# Mutations in an antibody Fv modelled against a DUF4160 domain-containing protein

The target was a DUF4160 domain-containing protein from Alphaproteobacteria.

Target sequence: MPTVAWILGYAIVFFFEDHAPPHFHVRGKGVEAKFDLAELTLVEIKGQLRPAEIRAIRDWARRHLPALYRAWNMVQDGETPPRIGG

Starting Fv, with heavy and light chains each numbered sequentially: VH: EVQLVESGGDLVKPGGSLKLSCAASRFTLSSYTMSWVRQTPDKRLEWVATIKPKGGATYYPDSVKGRFTISRDNAKNTLYLQMSSLRSEDTAMYYCARSKNILMDYWGQGTSVTVSS VL: DVVMTQTPLSLPVSLGDQASISCRSSQSLLYTDDDSNLHWYLQKPGQSPKVLMYKASNRFSGVSDRFSGSGSGTDFTLKISRVEAEDLGVYFCSQLLFHPPTFGAGTKLELK

Predicted structure:
């Protein structure tokens, strides 16, 4: 379960899921959330993220969208993606 | 070196079904992302289906989702595309392609599908 | 979907001419500091597409050094320094980074 970044104390992680659209996971502080890559929509959540946290995660993801798609492709191909900067 | 050979293309009526095959040689098909890409009569290329090596996750565009199924038989080193509810807009040359490092590096020769009344 | 726009759609040439083909993507394809997921394919008459260039500027194995690719992000160019008969056909650009994979409409390189 590769972690590519830490945002607001949450890990941004990728793992393999059959037939799921491109997405990433946010884990930490009792939260497990899934965001799609096409619209950066929060599609599943256990726990709660504050609206400001959702905005910050979406803004960061928008800035790194090509790298996030690369990471998704790499994980689906069985490879470990690199850390995504900043 | 790497070879991909498609077969099974035919003339079919709308609403019909057809199963395409893609025989791979000189590489292990199940270790790579494999795709079907079609070329319509206007020569445009359109991605149709992908199967990932790990877990066998499959992906389709909305235009074929629910009608087409990509699969593989690892023992035969062969990729398949099961097509059903065929429409005239599915008329195309169908290619299988191997992906490495987010590049479709090898394509087969294609097999022709014509859907016509 | 990421739209790949090629210009021109038809490029008539004489043998020995320099040729230039443009591809523009609707989103940046730059996924590292240096690498863009932009590939070029050549489909010769009666044949399937074959990879010509990958990651914008890298020639695939066996491709003549008469071909060069440039560009990054959204704007890309393929150049042929001296067109030969074996270069005739349809050139496609593509990206596989974003889902779904998408292709340009093609540029037909043909004799005047």
């Amino acid at each position: 379960m590769p972690t590519v970044a830490w945002i607001l104390g949450y890990a941004i992680v990728f793992f393999f899921e059959d037939h799921a659209p491109p997405h990433f996971h946010v884990r930490g502080k009792g939260v497990e959330a899934k965001f799609d890559l096409a619209e950066l929509t929060l599609v599943e959540i256990k726990g709660q993220l504050r609206p400001a946290e959702i905005r910050a995660i979406r803004d960061w993801a928008r800035r790194h969208l090509p790298a996030l798609y690369r990471a998704w492709n790499m994980v689906q191909d069985g490879e470990t993606p690199p850390r995504i900067g900043g | 070196e790497v070879q991909l050979v498609e077969s099974g293309g035919d003339l079919v009526k709308p609403g019909g079904s057809l199963k395409l095959s893609c025989a791979a040689s000189r590489f292990t098909l199940s270790s790579y992302t494999m795709s079907w890409v079609r070329q319509t009569p206007d020569k445009r290329l359109e991605w149709v289906a992908t199967i990932k090596p790990k877990g066998g996750a499959t992906y389709y565009p909305d235009s074929v989702k629910g009608r087409f199924t990509i699969s593989r038989d690892n023992a035969k080193n062969t990729l398949y595309l099961q097509m059903s509810s065929l429409r005239s807009e599915d008329t195309a040359m169908y290619y299988c392609a191997r992906s490495k490092n987010i590049l479709m590096d090898y394509w087969g020769q294609g097999t022709s599908v014509t859907v016509s009344s | 979907d990421v739209v790949m726009t090629q210009t021109p759609l038809s490029l008539p040439v004489s043998l020995g001419d320099q040729a230039s083909i443009s591809c523009r993507s609707s989103q940046s394809l730059l996924y590292t500091d240096d690498d863009s997921n932009l590939h070029w394919y050549l489909q010769k008459p009666g044949q399937s597409p074959k990879v010509l260039m990958y990651k914008a500027s890298n020639r695939f194995s066996g491709v003549s050094d008469r071909f060069s690719g440039s560009g990054s992000g959204t704007d890309f160019t393929l150049k042929i320094s001296r067109v030969e008969a074996e270069d005739l056909g349809v050139y496609f650009c593509s990206q596989l980074l974003f889902h779904p994979p998408t292709f340009g409409a093609g540029t037909k390189l043909e004799l005047k």

All structures were computed, and whether a mutation strengthened, weakened or preserved binding was likewise predicted rather than measured.

## 1. Heavy Pro53Asp/light Leu97Val

The predicted effect of heavy Pro53Asp/light Leu97Val was strongly negative, and the starting design remained the current lead. In CDR-L3, Leu97 had packed against target Pro66, Tyr69 and Arg70, while its backbone hydrogen-bonded to target Asn73. Pro53, in CDR-H2, had only grazed target Gln76 and Asp77. The mutant could not be placed reliably on the target. Valine may have been too short, or the new aspartate may have been repelled by target Asp77, but the two mutations were not separated.

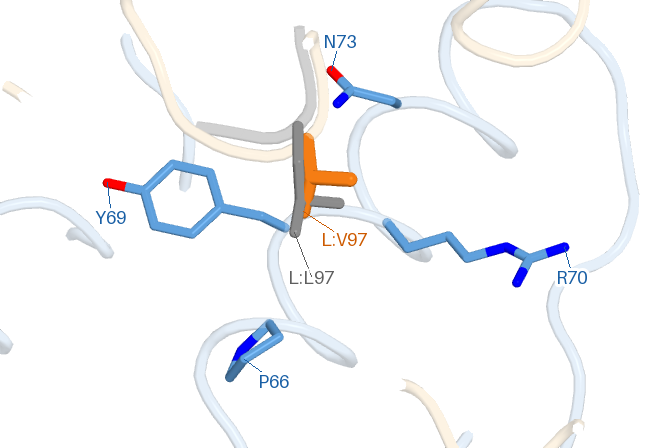
Light Leu97Val, with the old side chain in gray, the new one in orange and target Pro66, Tyr69, Arg70 and Asn73 in blue. These views use one predicted model apiece and draw its polar contacts as dashes; a bond that most other predictions lack is treated as absent in the text.

## 2. Light Phe98Thr

With light Phe98Thr, the modelled interface deteriorated severely. This CDR-L3 phenylalanine had covered Leu65, Pro66 and Tyr69, a largely nonpolar patch on a target helix, and no dependable binding mode was found without it. The smaller, more polar threonine probably could not bury the same surface.

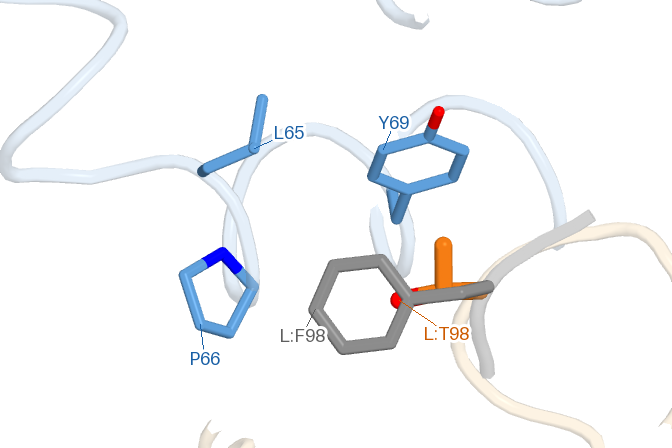
Light Phe98Thr, overlaid on the lead's pose, with target Leu65, Pro66 and Tyr69.

## 3. Heavy Ile102Asn/light Asp34Ser

Combining heavy Ile102Asn with light Asp34Ser had a large negative predicted effect. Ile102, in CDR-H3, had rested against target Asn73, whereas Asp34, in CDR-L1, had made no consistent contact. The mutant's position on the target was uncertain. Lost nonpolar packing was one plausible cause, although removing the aspartate's charge could also have acted indirectly.

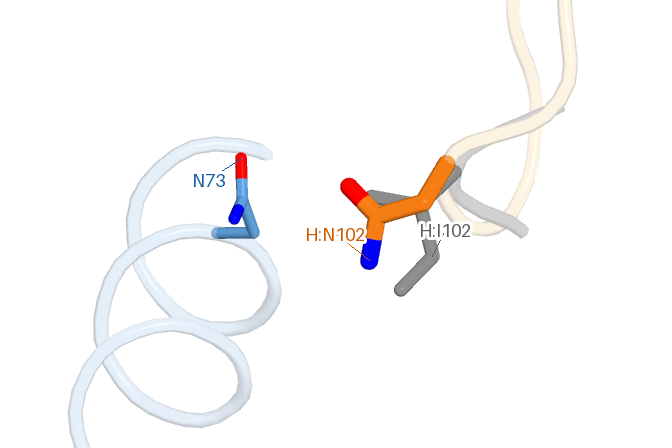
Heavy Ile102Asn, superimposed on the lead's pose, beside target Asn73.

## 4. Light Thr32Ser

The modelled interface deteriorated sharply on introducing light Thr32Ser, which removed a single methyl group from CDR-L1. The threonine had merely brushed target Arg70, yet the serine mutant yielded no trustworthy complex. So marginal a contact did not explain the loss; the branched side chain may have helped to shape the loop.

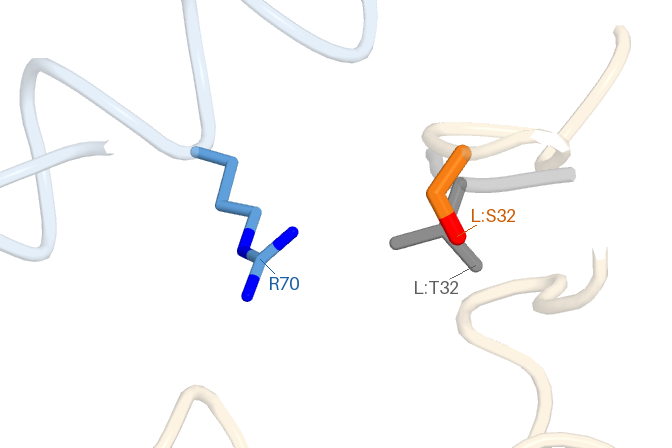
Light Thr32Ser next to target Arg70.

## 5. Light Phe98Val/His99Asn

For light Phe98Val/His99Asn, the predicted effect was heavily negative. These CDR-L3 neighbours had bridged two parts of the target, with Phe98 on helical Leu65, Pro66 and Tyr69, and His99 on the loop residue Pro22. Once both were shortened, the Fv had no well-defined placement. This was consistent with a need for bulk at light 98, though the asparagine may have contributed.

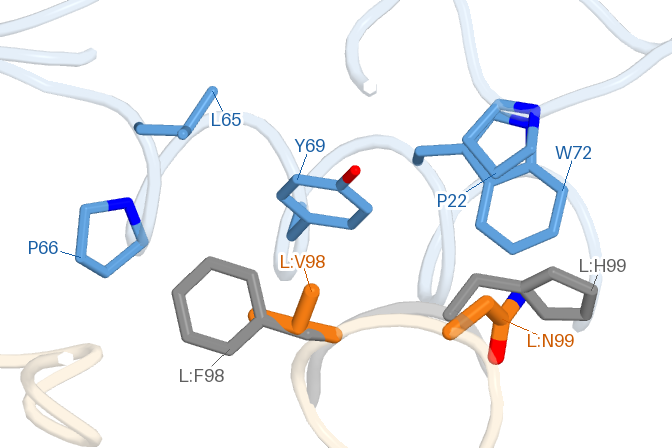
Light Phe98Val/His99Asn, overlaid on the lead's pose, with target Pro22, Leu65, Pro66, Tyr69 and Trp72.

## 6. Heavy Gly56Phe

Heavy Gly56Phe caused the modelled interface to deteriorate. The CDR-H2 glycine had lain just within reach of target Phe16 and His19, and the mutant's contacts could not be assigned with confidence. The large ring may have crowded the target loop, or CDR-H2 may have depended on the backbone freedom of glycine.

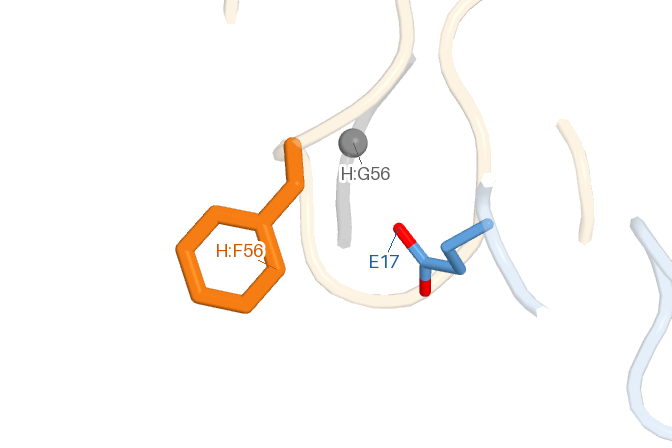
Heavy Gly56Phe near target Glu17.

## 7. Light Tyr31Arg

A strongly negative effect was predicted for light Tyr31Arg. The CDR-L1 tyrosine had packed against target Pro66 and Arg70, but the arginine mutant settled into no convincing pose. A long, positively charged side chain was probably ill suited to a site beside the target's own arginine.

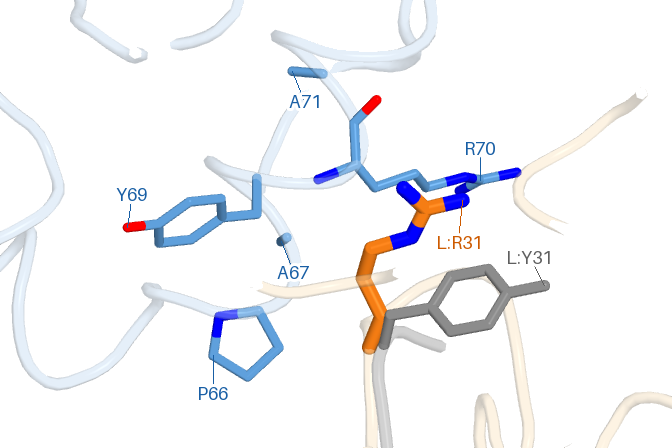
Light Tyr31Arg, superimposed on the lead's pose, with target Pro66, Ala67, Tyr69, Arg70 and Ala71.

## 8. Heavy Gly55Asn/light Leu96Glu

With heavy Gly55Asn/light Leu96Glu, the modelled interface improved, and this mutant became the current lead. Gly55, in CDR-H2, had scarcely reached target Phe16 and Asp18. Asn55 packed against target His19, bonded to it through its own backbone, and formed further hydrogen bonds to the target's Asp18 backbone and Gln76. An amide can both donate and accept hydrogen bonds, which suits this polar loop.

In CDR-L3, Leu96 had lightly touched target Asn73, and Glu96 made no persistent contact. The new contacts suggested Asn55 as the source of the gain, but neither mutation was tested alone.

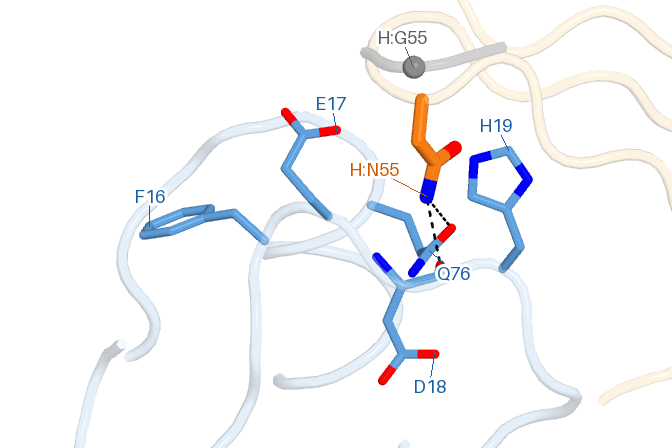
Heavy Gly55Asn with target Phe16, Glu17, Asp18, His19 and Gln76.

## 9. Heavy Ile102Asn

Introduced alone into the new lead, heavy Ile102Asn had a negative predicted effect. The isoleucine now packed against both Arg70 and Asn73 of the target, whereas asparagine kept only the Asn73 contact and gained no hydrogen bond. Although these target residues are polar, their side chains include methylene groups, against which a nonpolar partner apparently fitted better.

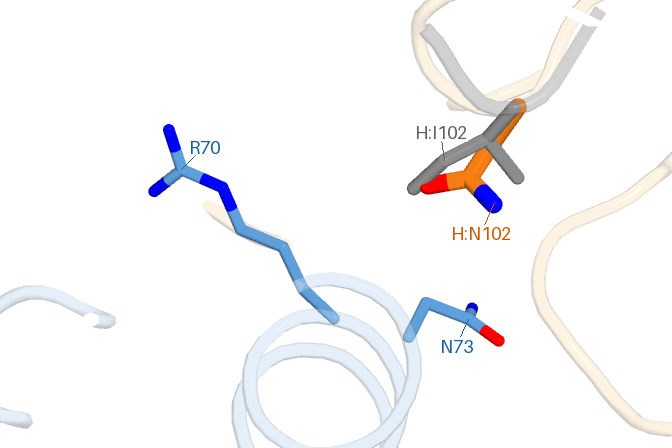
Heavy Ile102Asn beside target Arg70 and Asn73.

## 10. Light Ser28Asn/Tyr31Arg

The modelled interface deteriorated greatly under light Ser28Asn/Tyr31Arg. Within CDR-L1, Ser28 had been at the fringe of target Pro66, while Tyr31 had lain against Pro66 and Arg70. No reliable complex emerged. Tyr31Arg alone had produced a similar loss in the starting design, so the arginine probably sufficed, and the influence of Asn28 remained unknown.

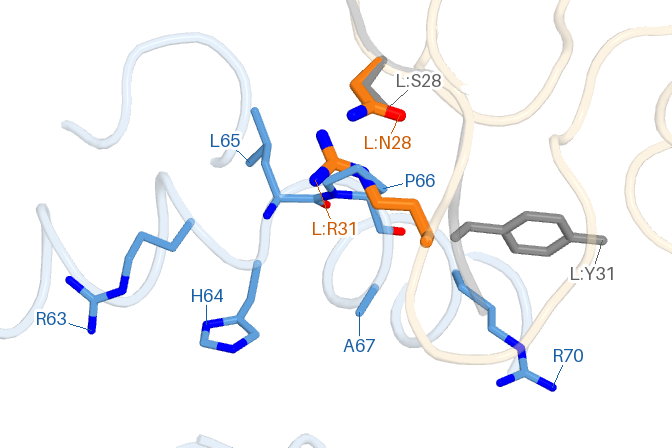
Light Ser28Asn/Tyr31Arg, overlaid on the lead's pose, with target Arg63, His64, Leu65, Pro66, Ala67 and Arg70.

## 11. Light His99Leu

The predicted effect of light His99Leu was strongly positive, and the mutation was carried forward into the current lead. Like the histidine, leucine packed against target Pro22, so the gain probably reflected a better chemical match, with an aliphatic side chain replacing a polar ring against the proline's hydrocarbon surface. Elsewhere, heavy Lys52 acquired a hydrogen bond to target Asn73, perhaps through a small adjustment in how the Fv sat.

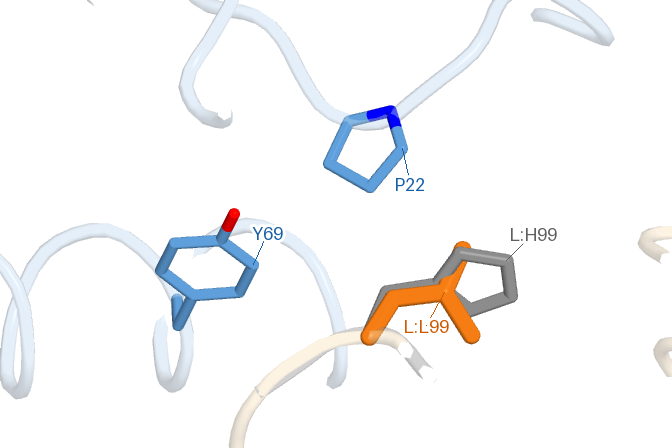
Light His99Leu with target Pro22 and Tyr69.

## 12. Heavy Gly56Asn/Tyr59Lys

Heavy Gly56Asn/Tyr59Lys led to a major deterioration of the modelled interface. Gly56 had made only glancing contact with target His19. Tyr59, also in CDR-H2, had packed against target Trp72 and hydrogen-bonded to the target's Ala20 backbone and Gln76, linking loop and helix. The mutant had no secure placement. A flexible lysine would be a poor substitute for this rigid, hydroxyl-bearing ring, but losing the glycine could also have mattered.

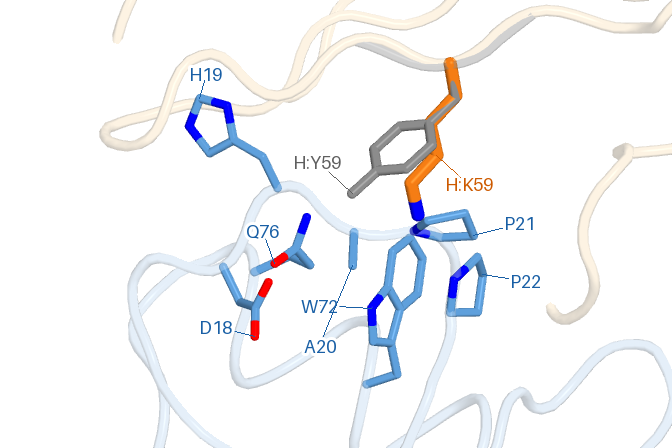
Heavy Tyr59Lys, superimposed on the lead's pose, with target Asp18 to Pro22, Trp72 and Gln76.

## 13. Heavy Tyr59Asn/light Tyr31Gly

For heavy Tyr59Asn/light Tyr31Gly, the predicted effect was profoundly negative. Heavy Tyr59 had engaged target Ala20, Trp72 and Gln76, and light Tyr31 had covered target Pro66 and Arg70. With both rings gone, the binding mode could not be established. Asparagine was probably too short to span the first site, and glycine offered no side chain for the second, although their shares in the loss were unresolved.

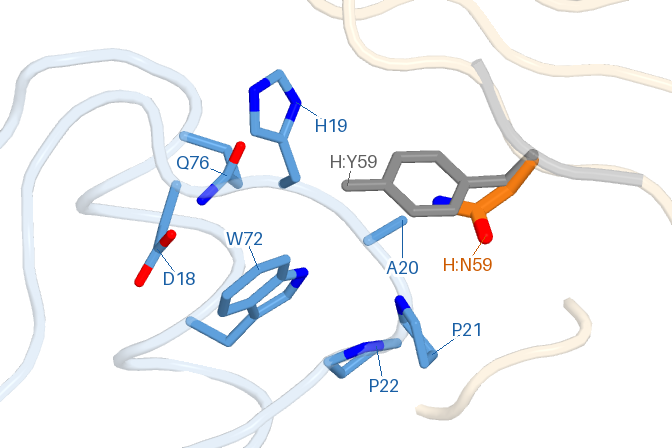
Heavy Tyr59Asn with target Asp18 to Pro22, Trp72 and Gln76.

## 14. Heavy Tyr59Phe/light Phe98Tyr

The modelled interface deteriorated with heavy Tyr59Phe/light Phe98Tyr, which removed a hydroxyl from one ring and added one to another. Phe59 still packed against target Trp72 but lacked the hydrogen bonds to Ala20 and Gln76, and the backbone bond from heavy Asn55 to target His19 also disappeared. Tyr98 preserved the packing on target Leu65, Pro66 and Tyr69. The contacts thus pointed to the missing heavy-chain hydroxyl, without excluding a cost from the new one.

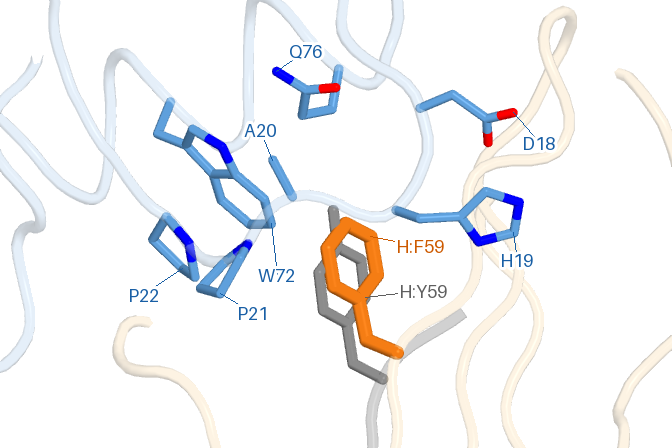
Heavy Tyr59Phe with target Asp18 to Pro22, Trp72 and Gln76.

## 15. Light Tyr31Thr

Light Tyr31Thr was essentially neutral in its predicted effect, and the current lead was retained. Threonine kept the tyrosine's packing against target Pro66 and Arg70, added contact with Ala67 and hydrogen-bonded to Arg70. Meanwhile, light Thr32 lost its packing on target Arg70, and heavy Asn55 replaced heavy Tyr59 in bonding to target Gln76. These gains and losses appeared to cancel, indicating that light 31 did not require an aromatic ring.

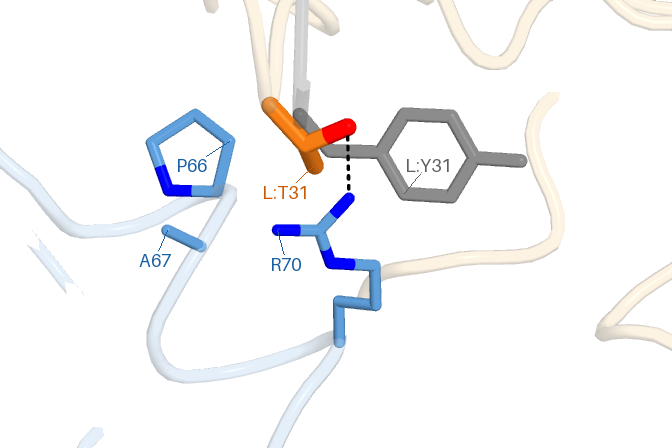
Light Tyr31Thr beside target Pro66, Ala67 and Arg70.

## 16. Light Thr32Phe/Leu99Tyr

A large negative effect was predicted for light Thr32Phe/Leu99Tyr. In the current lead, Thr32 packed against target Arg70 and Leu99 against target Pro22, but the mutant gave no credible arrangement of the complex. Either aromatic ring may have been too bulky for its site, and the tyrosine also returned a polar group to light 99.

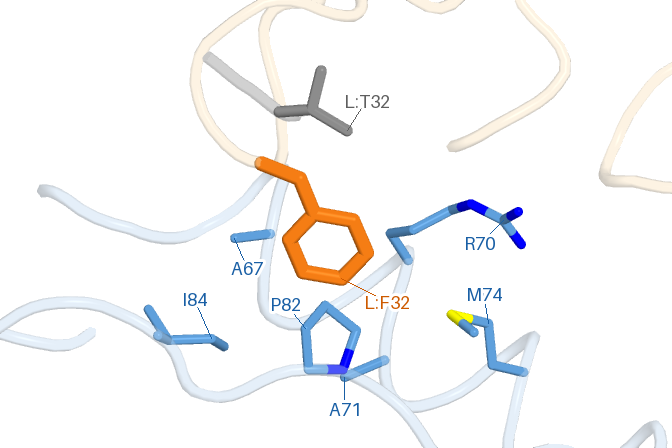
Light Thr32Phe with target Ala67, Arg70, Ala71, Met74, Pro82 and Ile84.

## The resulting design and the target's preferences

The best design carried heavy Gly55Asn/light Leu96Glu/light His99Leu. Its interface was modelled with confidence and was greatly improved over that of the starting design.

Final Fv: VH: EVQLVESGGDLVKPGGSLKLSCAASRFTLSSYTMSWVRQTPDKRLEWVATIKPKNGATYYPDSVKGRFTISRDNAKNTLYLQMSSLRSEDTAMYYCARSKNILMDYWGQGTSVTVSS VL: DVVMTQTPLSLPVSLGDQASISCRSSQSLLYTDDDSNLHWYLQKPGQSPKVLMYKASNRFSGVSDRFSGSGSGTDFTLKISRVEAEDLGVYFCSQELFLPPTFGAGTKLELK

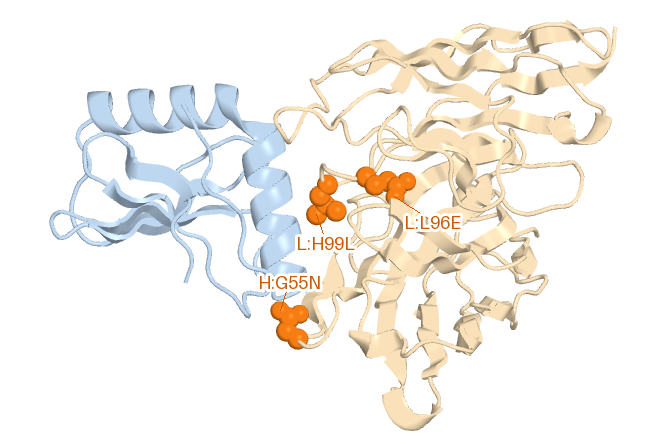
The final complex, with the target in pale blue, the binder in pale orange and the side chains that differ from the start as orange spheres.

The predictions favoured nonpolar packing along the target's helical surface from Leu65 to Asn73, supplied by a large ring at light 98, leucine at light 97 and isoleucine at heavy 102. Leucine at light 99 extended this packing to target Pro22 and gave the only improvement traceable to a single mutation. Beside target Arg70, light 31 accepted tyrosine or threonine, and light 32 fared best as threonine.

The heavy chain provided most of the polar contacts. Tyr59 offered a ring for target Trp72 and a hydroxyl for Ala20 and Gln76, while Asn55, only ever introduced together with light Glu96, engaged target His19. Heavy Thr33 and Lys52 hydrogen-bonded to target Asp77 and Asn73, respectively, but were never varied.

The predictions argued against arginine at light 31, serine at light 32, small side chains at light 98, asparagine at heavy 102 and bulk at heavy 56. Every mutant lacking heavy Tyr59 also had poorer predicted binding, although each carried a second mutation.